# Nanobody design against a Campylobacter transcriptional regulator

The target is a winged helix-turn-helix transcriptional regulator from an unclassified Campylobacter.

Target sequence: MQINMNNVTCPLQIAANMINGKWKSIIIFQLSLGNSSLSKLQKDIIGISQKMLLEHLNQLRENGLVDKITYDGYPLKVEYFLTNRGKQMLKAIIIFQEIGIEVLKEKKLFNALNEKSLSYIRKSK

Starting nanobody (numbered sequentially, as is the target): QVQLVQSGGGLVQAGGSLRLSCAASVRLDELRVMGWYRQAPGKQRELVADIKLSGSTDYADSGKGRFTISRDNAKNTVYLQMNRLKPEDTAVYYCHAAPVYPAEPDAWGQGTQVTVSS

Computed backbone of the complex, before any changes:
């Protein structure tokens, strides 16, 4: 069997793709604050469409970072939460955030951070 | 939840040194920040130094250049080396840790007295 080098999978690329783009790391961070419904996530993440949020949640679930619980009853209730792998990824995201904060401080843009991004910083004081 | 056990501290002459230790009941990679605060009589508790998950450190101006925070991940322990101590460093020093997961509460050590005589 010949292995096509263009199909060789890099572990760094696999992990990076799990949180690529604008929204996936933000969704993971938001879920670290507590389990959440789709409507609450959309409300808490400014600027994300419902279509985009659902698409990203499905991708995060396929990669084992997020899962959901469906509660029977009326109305039907669904909550999303971080899996153990999602919690491991959160540690990496926190380091990314620490790097981003240092860059913003260097450029004197720190006060431009939104309130939700600052919640981790304020808890540390 | 997270428990912090402090050691070190005590009475020292001005110009002397002390090393504070703080052992956590969890791996340090479960904590997004760990460090020390201090409280002198009649004053508010203030940050002295901390170390982040990434290893990045911050120091209050009062101890900058004299104090060094470090960690030993194998021992789940963070250290504060305090050199060239001054009487104004006299305070109760509290170890602090904040978990990676915000829903889990912050942890505080029991406090240790540091007294610097002139």
């Amino acid at each position: 069997m010949q292995i096509n080098m263009n199909n060789v999978t890099c572990p760094l690329q696999i992990a990076a793709n799990m949180i690529n783009g604008k929204w996936k790391s933000i969704i993971i961070f938001q879920l670290s604050l507590g389990n959440s419904s789709l409507s609450k996530l959309q409300k808490d993440i400014i600027g994300i469409s419902q279509k985009m949020l659902l698409e990203h949640l499905n991708q995060l679930r396929e990669n084992g970072l997020v899962d959901k619980i469906t509660y029977d009853g009326y109305p039907l209730k669904v909550e999303y939460f971080l899996t153990n792998r999602g919690k491991q990824m959160l540690k990496a995201i926190i380091i990314f955030q620490e790097i981003g904060i240092e860059v913003l401080k260097e450029k004197k843009l720190f006060n431009a951070l939104n309130e939700k991004s600052l919640s981790y910083i304020r808890k540390s004081k | 939840q997270v428990q912090l056990v402090q050691s070190g501290g005590g009475l020292v002459q001005a110009g002397g040194s002390l090393r504070l230790s703080c052992a956590a009941s969890v791996r340090l990679d479960e904590l997004r920040v760990m460090g020390w605060y201090r409280q002198a009589p009649g004053k508010q508790r203030e940050l002295v130094a901390d170390i982040k998950l990434s290893g990045s450190t911050d120091y209050a101006d009062s101890g900058k250049g004299r104090f060094t925070i470090s960690r030993d991940n194998a021992k789940n322990t963070v250290y504060l080396q305090m050199n060239r101590l001054k009487p104004e460093d006299t305070a109760v020093y509290y170890c602090h840790a904040a978990p990676v997961y915000p829903a889990e509460p912050d942890a505080w050590g029991q406090g240790t007295q540091v007294t610097v005589s002139s």

All structures and binding changes here are computational predictions, not experimental observations.

## Round 1

How do Val100 to Ile and Tyr101 to Gly rate as changes to the binder? Harmful to predicted binding, so the starting design remains the parent, the best design so far.

In the parent's CDR3 loop, Val100 rests against target Leu90, Lys91 and Ile94, and Tyr101 against target Lys87 and Leu90. The variant cannot be placed reliably. Losing the aromatic ring may cost packing, but the substitutions are not tested separately.

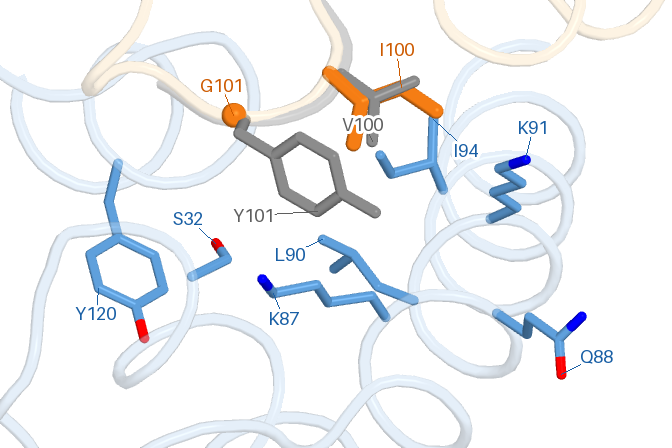
Val100 to Ile and Tyr101 to Gly near target Lys87, Leu90 and Ile94, with old side chains gray, new ones orange and target residues blue. These views use one predicted model apiece and draw its polar contacts as dashes; the text follows the consensus of the predictions, so the two can differ.

## Round 2

Is the Leu53 to Tyr variant predicted to be the better binder? No, it is predicted to be worse.

Leu53, in CDR2, nestles against Lys91, Ile94 and Ile95 on a target helix. With tyrosine, the binding position becomes uncertain. A long, rigid ring probably fits this largely nonpolar patch less well than leucine.

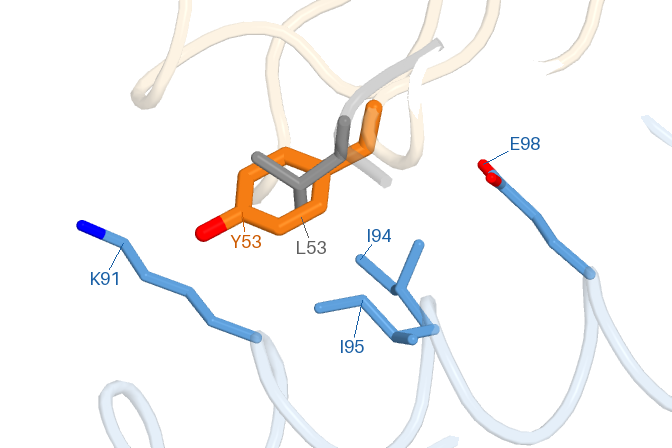
Leu53 to Tyr beside target Lys91, Ile94 and Ile95.

## Round 3

True or false: do Leu53 to Val and Ala103 to Pro strengthen binding? False; predicted binding gets much weaker.

No dependable arrangement emerges. Valine may be too short to cover the target isoleucines. Binder Ala103 has no steady target contact, but proline could distort CDR3, so either substitution may be responsible.

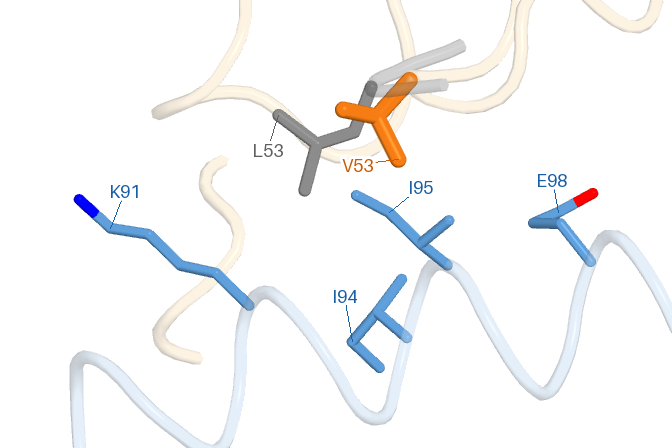
Leu53 to Val beside target Lys91, Ile94 and Ile95.

## Round 4

With Glu30 to Asp and Lys52 to Arg, does the binder become less sticky toward the target? No, it is predicted to be about equally sticky, and the parent stays.

Both substitutions preserve charge. In CDR1, Asp30 keeps the salt bridge to target Lys91. In CDR2, Arg52 lies against target Glu98 as lysine does, but comes near the like-charged target Lys105. The binder shifts, and its Ser54 gains packing with Glu98. These small changes may cancel.

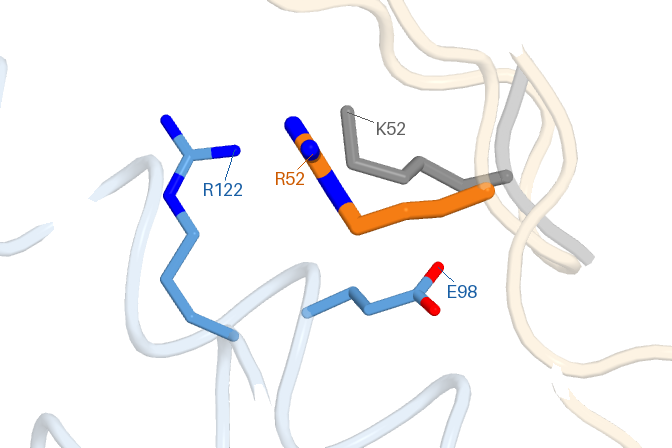
Lys52 to Arg with target Glu98 and Arg122.

## Round 5

How would you rate Arg32 to His with Leu53 to Phe? Most likely harmful, by the prediction.

The parent's Arg32, in CDR1, and Leu53 both touch target Ile94, and the variant's contacts are unresolved. Phenylalanine fares poorly as tyrosine does, suggesting that a ring is unwelcome at position 53, although histidine may contribute.

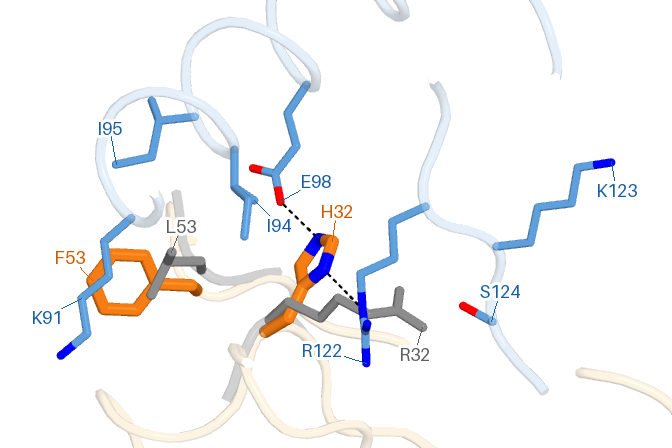
Arg32 to His and Leu53 to Phe around target Lys91, Ile94 and Ile95.

## Round 6

Do Arg32 to Leu and Glu104 to Asp make a better binder? No, predicted binding is comparable, and neither is kept.

Leu32 preserves the contact with target Ile94 and adds target Arg122, so a positive charge seems dispensable here. CDR3 position 104 has no steady contact before or after. Elsewhere, binder Ser56 hydrogen-bonds to target Glu102, binder Ala98 meets target Ser124, and the backbone of binder Pro99 bonds to Arg122. Why these additions bring no gain is unclear.

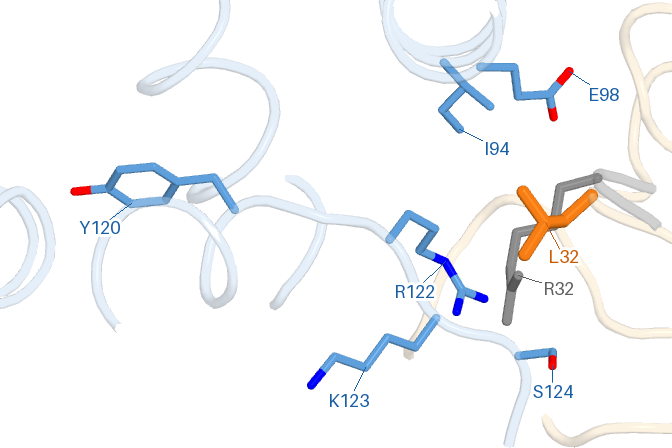
Arg32 to Leu with target Ile94 and Arg122.

## Round 7

Is it true that Ser54 to Pro and Ala103 to Val strengthen binding? False; predicted binding weakens.

Ser54, in CDR2, touches target Ile95 and hydrogen-bonds to target Glu98 through its backbone and side chain. Proline has neither the backbone NH nor the hydroxyl, which plausibly explains why the variant finds no clear position. Ala103 has no steady contact to lose, but valine's effect is not isolated.

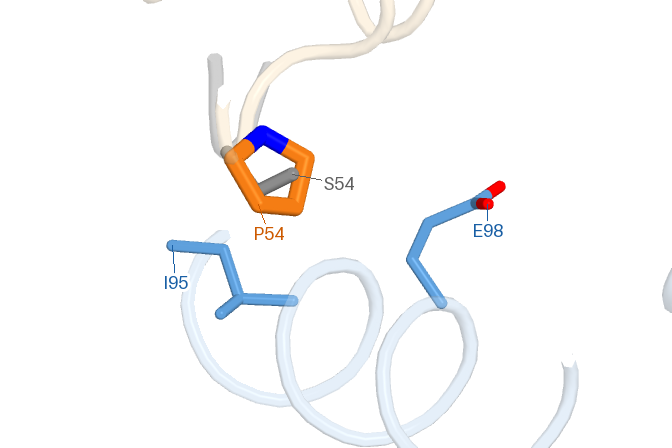
Ser54 to Pro beside target Ile95 and Glu98.

## Round 8

Do Asp29 to Thr, Leu53 to Asn and Val100 to Ile make the binder less sticky? Yes, it is predicted to be far less sticky.

Threonine gives up the charge that pairs CDR1's Asp29 with target Lys91. Asparagine brings a polar amide to the patch around target Ile94 and Ile95, and isoleucine adds bulk near target Leu90. Any of these could matter, and the modelled complex is too uncertain to say which.

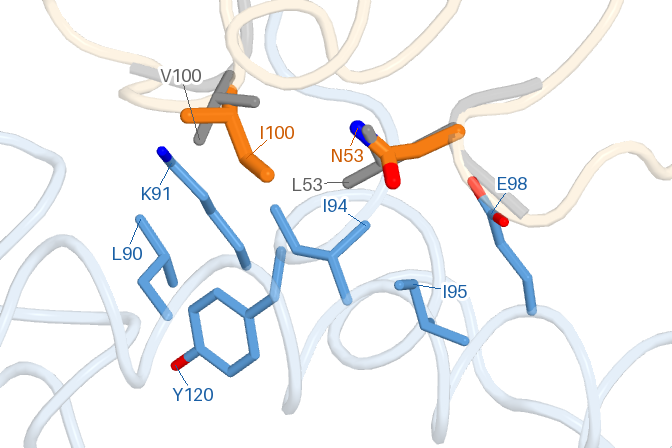
Val100 to Ile and Leu53 to Asn around target Leu90, Lys91, Ile94 and Ile95.

## Round 9

What rating suits Arg32 to Gln, Leu53 to Asn and Tyr101 to Trp together? Very harmful to predicted binding.

The parent's residues cover the target helix at Lys87, Leu90, Lys91, Ile94 and Ile95, while the variant has no trustworthy placement. Asparagine at 53 is again a suspect, though glutamine and the bulkier tryptophan could add to the loss.

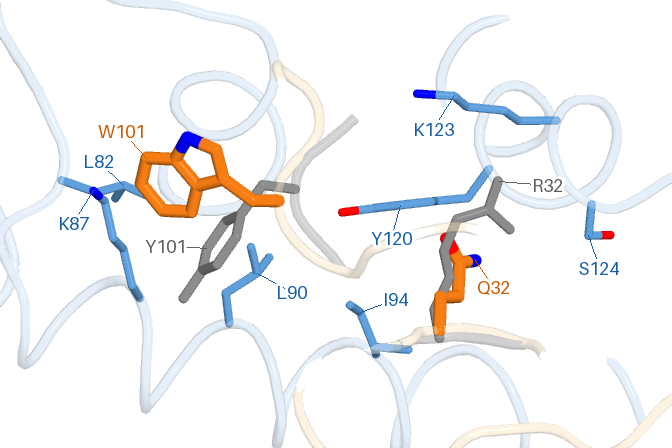
Tyr101 to Trp and Arg32 to Gln, overlaid on the parent's pose, with target Lys87, Leu90 and Ile94.

## Round 10

Is the variant with Tyr101 to Lys and Pro102 to Ser expected to bind better? No, it is predicted to be far worse.

Lysine puts a positive charge where the ring lies against target Lys87 and Leu90. Serine replaces a nonpolar CDR3 residue that touches target Ser32 and Leu33. Repulsion and lost packing are plausible causes, but there is no reliable structure to check.

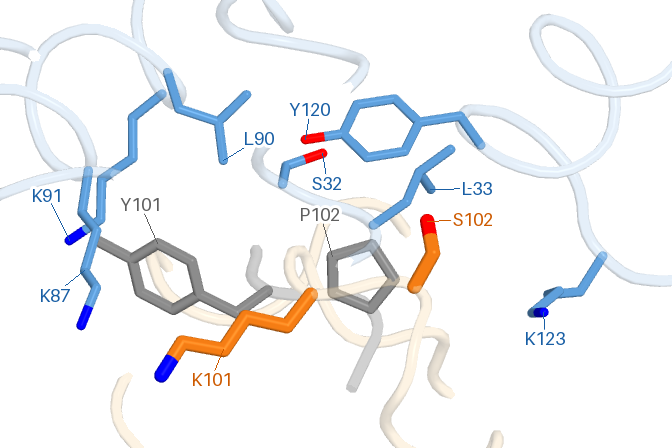
Pro102 to Ser and Tyr101 to Lys near target Ser32, Leu33, Lys87 and Leu90.

## Round 11

True or false: do Asp29 to Glu, Ser54 to Arg and Pro102 to Leu strengthen binding? True, predicted binding improves, and this variant becomes the parent.

Glu29 keeps the salt bridge to target Lys91. Arg54 still touches target Ile95, and trades serine's hydrogen bonds to target Glu98 for packing and a salt bridge.

Leu102 retains proline's contacts with target Ser32 and Leu33 and reaches target Phe29. Its backbone, now with an NH available, hydrogen-bonds to that of Ser32. Binder Ala103 also bonds to that backbone and touches Leu33, while binder Tyr101 gains target Leu82. CDR3 looks better seated, but this round cannot apportion credit.

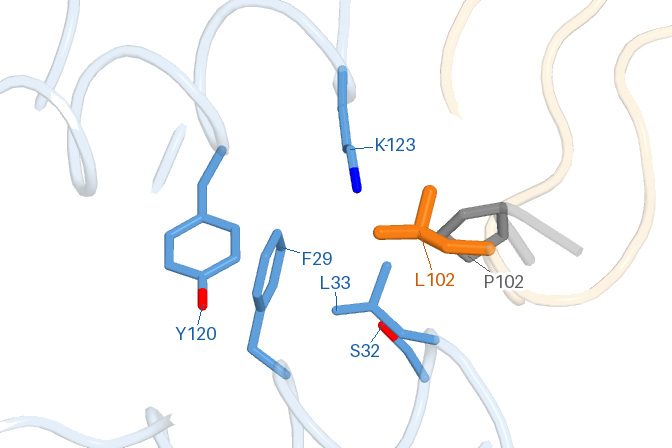
Pro102 to Leu with target Phe29, Ser32 and Leu33.

## Round 12

With Arg32 to Tyr and Tyr101 to Gln, does the binder lose stickiness? Yes, a great deal, according to the prediction.

In this parent, binder Arg32 touches target Ser124, and Tyr101 lies against target Ser32, Leu82 and Lys87. The variant's placement is uncertain. Glutamine may be unable to replace the ring's broad surface, and tyrosine at 32 may also fit poorly.

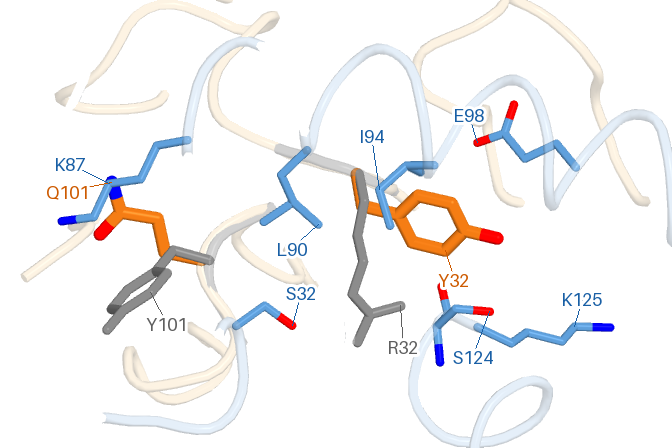
Tyr101 to Gln and Arg32 to Tyr, overlaid on the parent's pose, with target Ser32, Lys87 and Ser124.

## Round 13

How do Glu30 to Lys, Arg32 to Lys and Val33 to Phe rate? Strongly harmful, as modelled.

No convincing complex forms. Lysine at 30 reverses the charge paired with target Lys91, a likely penalty given that aspartate is tolerated. The other CDR1 substitutions may matter too: Arg32 contacts target Ser124, and a large ring replaces Val33, which only grazes that serine.

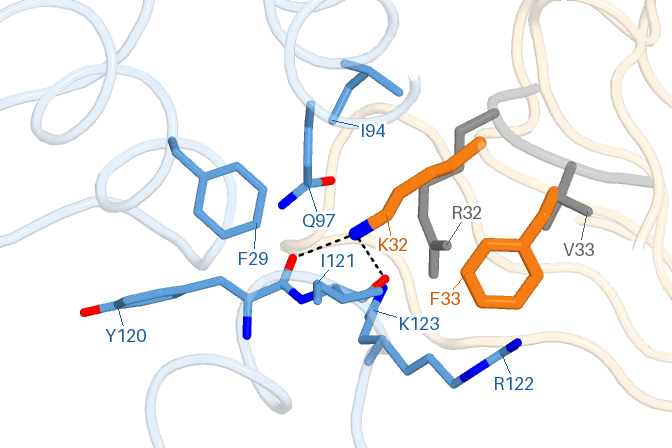
Arg32 to Lys and Val33 to Phe near target Ile94, Tyr120 and Arg122.

## Round 14

Is the Arg54 to Ser variant predicted to be the better binder? Yes, predicted better, and it becomes the parent.

Serine gives up the salt bridge and packing with target Glu98, restores the backbone and side-chain hydrogen bonds to it, and still touches target Ile95. Close hydrogen bonding apparently serves better than a long, flexible charged side chain. This suggests that the gain in round 11 comes from Glu29, Leu102 or both.

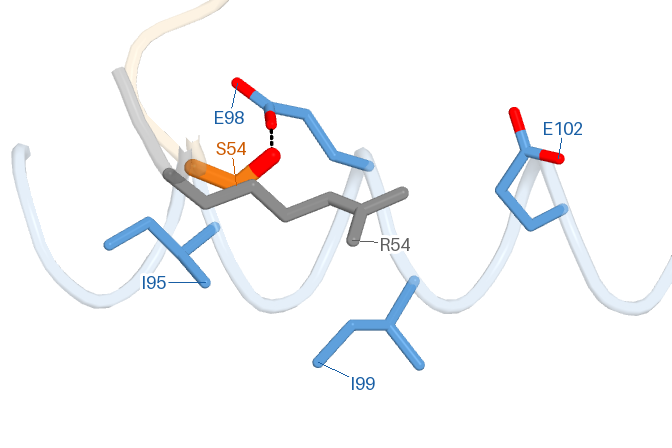
Arg54 to Ser beside target Ile95 and Glu98.

## Round 15

Is it true that Arg32 to Ala and Ala103 to Gly strengthen binding? False; predicted binding is much weaker.

Binder Arg32 now hydrogen-bonds to the backbone of target Ile121, which alanine's side chain cannot do. Glycine could in principle keep Ala103's backbone bond to target Ser32, but may loosen the loop. The variant's position is unresolved, leaving both explanations open.

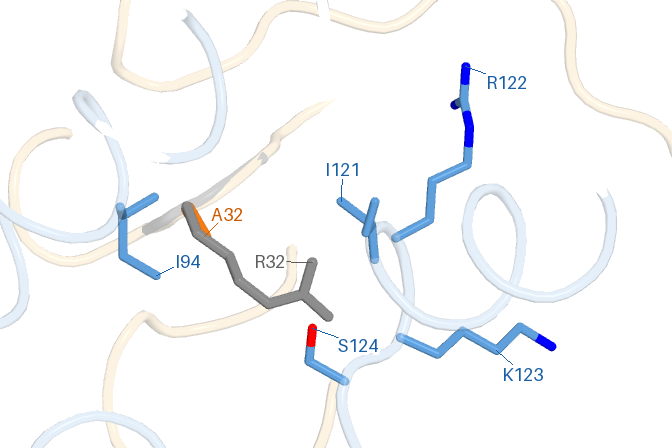
Arg32 to Ala, overlaid on the parent's pose, with target Ile94 and Ile121.

## Round 16

Do Lys52 to His and Leu53 to Val leave the binder less sticky? Yes, it is predicted to be less sticky.

His52 keeps the contact with target Glu98 and adds a hydrogen bond to it, while binder Asp58 gains a salt bridge to target Lys125. However, Val53 only brushes target Ile94, Ile95 and Glu98, and loses leucine's contact with Lys91. The backbones of binder residues 53 and 54 no longer bond to Glu98. The lost fit probably outweighs the polar gains.

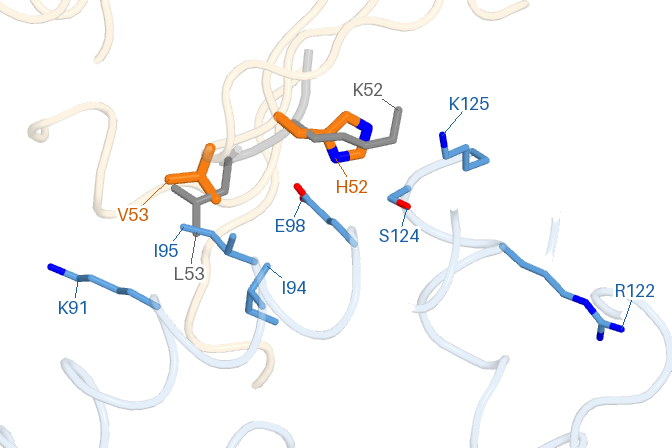
Leu53 to Val and Lys52 to His with target Ile94, Ile95 and Glu98.

## Round 17

How does Ala103 to Trp rate as a modification? Very harmful to predicted binding.

Tryptophan lies against target Ser32, Leu33 and Gly34, but alanine's backbone bond to Ser32 disappears. The binder shifts, and its Tyr101 leaves target Ser32 and Leu82 for Leu90. The large ring seems to push CDR3 out of its seat.

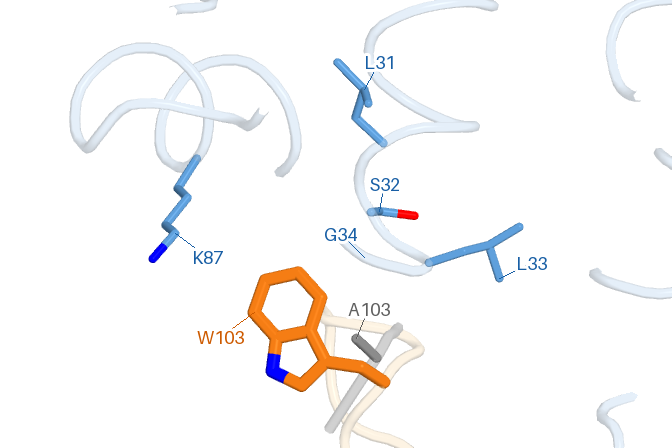
Ala103 to Trp with target Ser32, Leu33 and Gly34.

## Round 18

Do Lys52 to Phe and Ala98 to Val give a better binder? Yes, predicted better, and both are kept.

Phe52 lies against target Glu98 as lysine does, so this contact apparently needs no positive charge. In CDR3, Val98 reaches target Lys123, where alanine has no steady contact. Binder Arg32 gains a hydrogen bond to target Gln97, while Leu102 loses its packing with target Ser32. Added nonpolar surface may help, but neither substitution is tested alone.

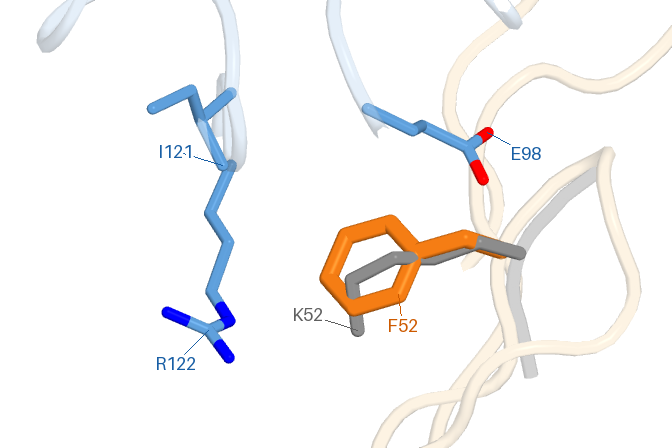
Lys52 to Phe with target Glu98, Ile121 and Arg122.

## What the target wants from a binder

The best design carries Asp29 to Glu, Lys52 to Phe, Ala98 to Val and Pro102 to Leu. It is predicted to bind far better than the start, with moderate confidence in the modelled interface.

Final sequence: QVQLVQSGGGLVQAGGSLRLSCAASVRLEELRVMGWYRQAPGKQRELVADIFLSGSTDYADSGKGRFTISRDNAKNTVYLQMNRLKPEDTAVYYCHAVPVYLAEPDAWGQGTQVTVSS

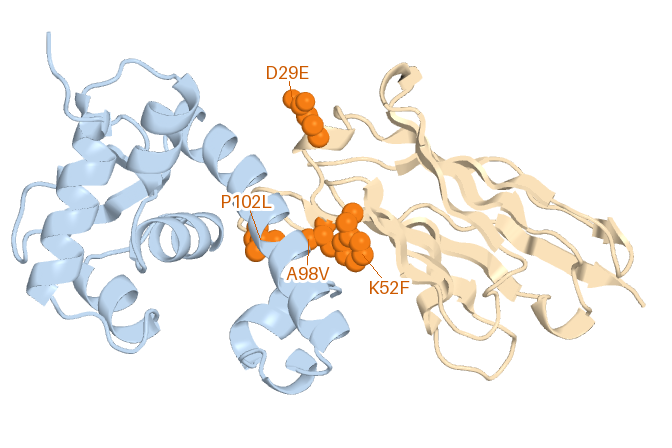
The final complex, with the target pale blue, the binder pale orange and side chains that differ from the start as orange spheres.

Along the target helix from Lys87 to Glu98, the predictions favor aliphatic packing bordered by polar contacts. Binder Leu53 and Val100 cover the patch around Ile94, acidic residues at 29 and 30 pair with Lys91, and Ser54 hydrogen-bonds to Glu98 beside Phe52. Binder Arg32 reaches Ile94 and Gln97, though leucine is tolerated there in the starting design.

Around target Ser32, they favor a ring at binder position 101, leucine at 102 against target Phe29, Leu33 and Tyr120, and a small alanine at 103 that allows backbone pairing. Near the target's C-terminus, binder Leu47, Asp50 and Asp58 meet Arg122, Val98 meets Lys123 and His96 meets Ser124; of these positions, only 98 is varied.

The clearest things to avoid in the binder are tyrosine at 53, arginine at 54 and tryptophan at 103. Combined substitutions also argue, less directly, against other replacements for Leu53 or Tyr101, proline at 54 and a positive charge facing target Lys91.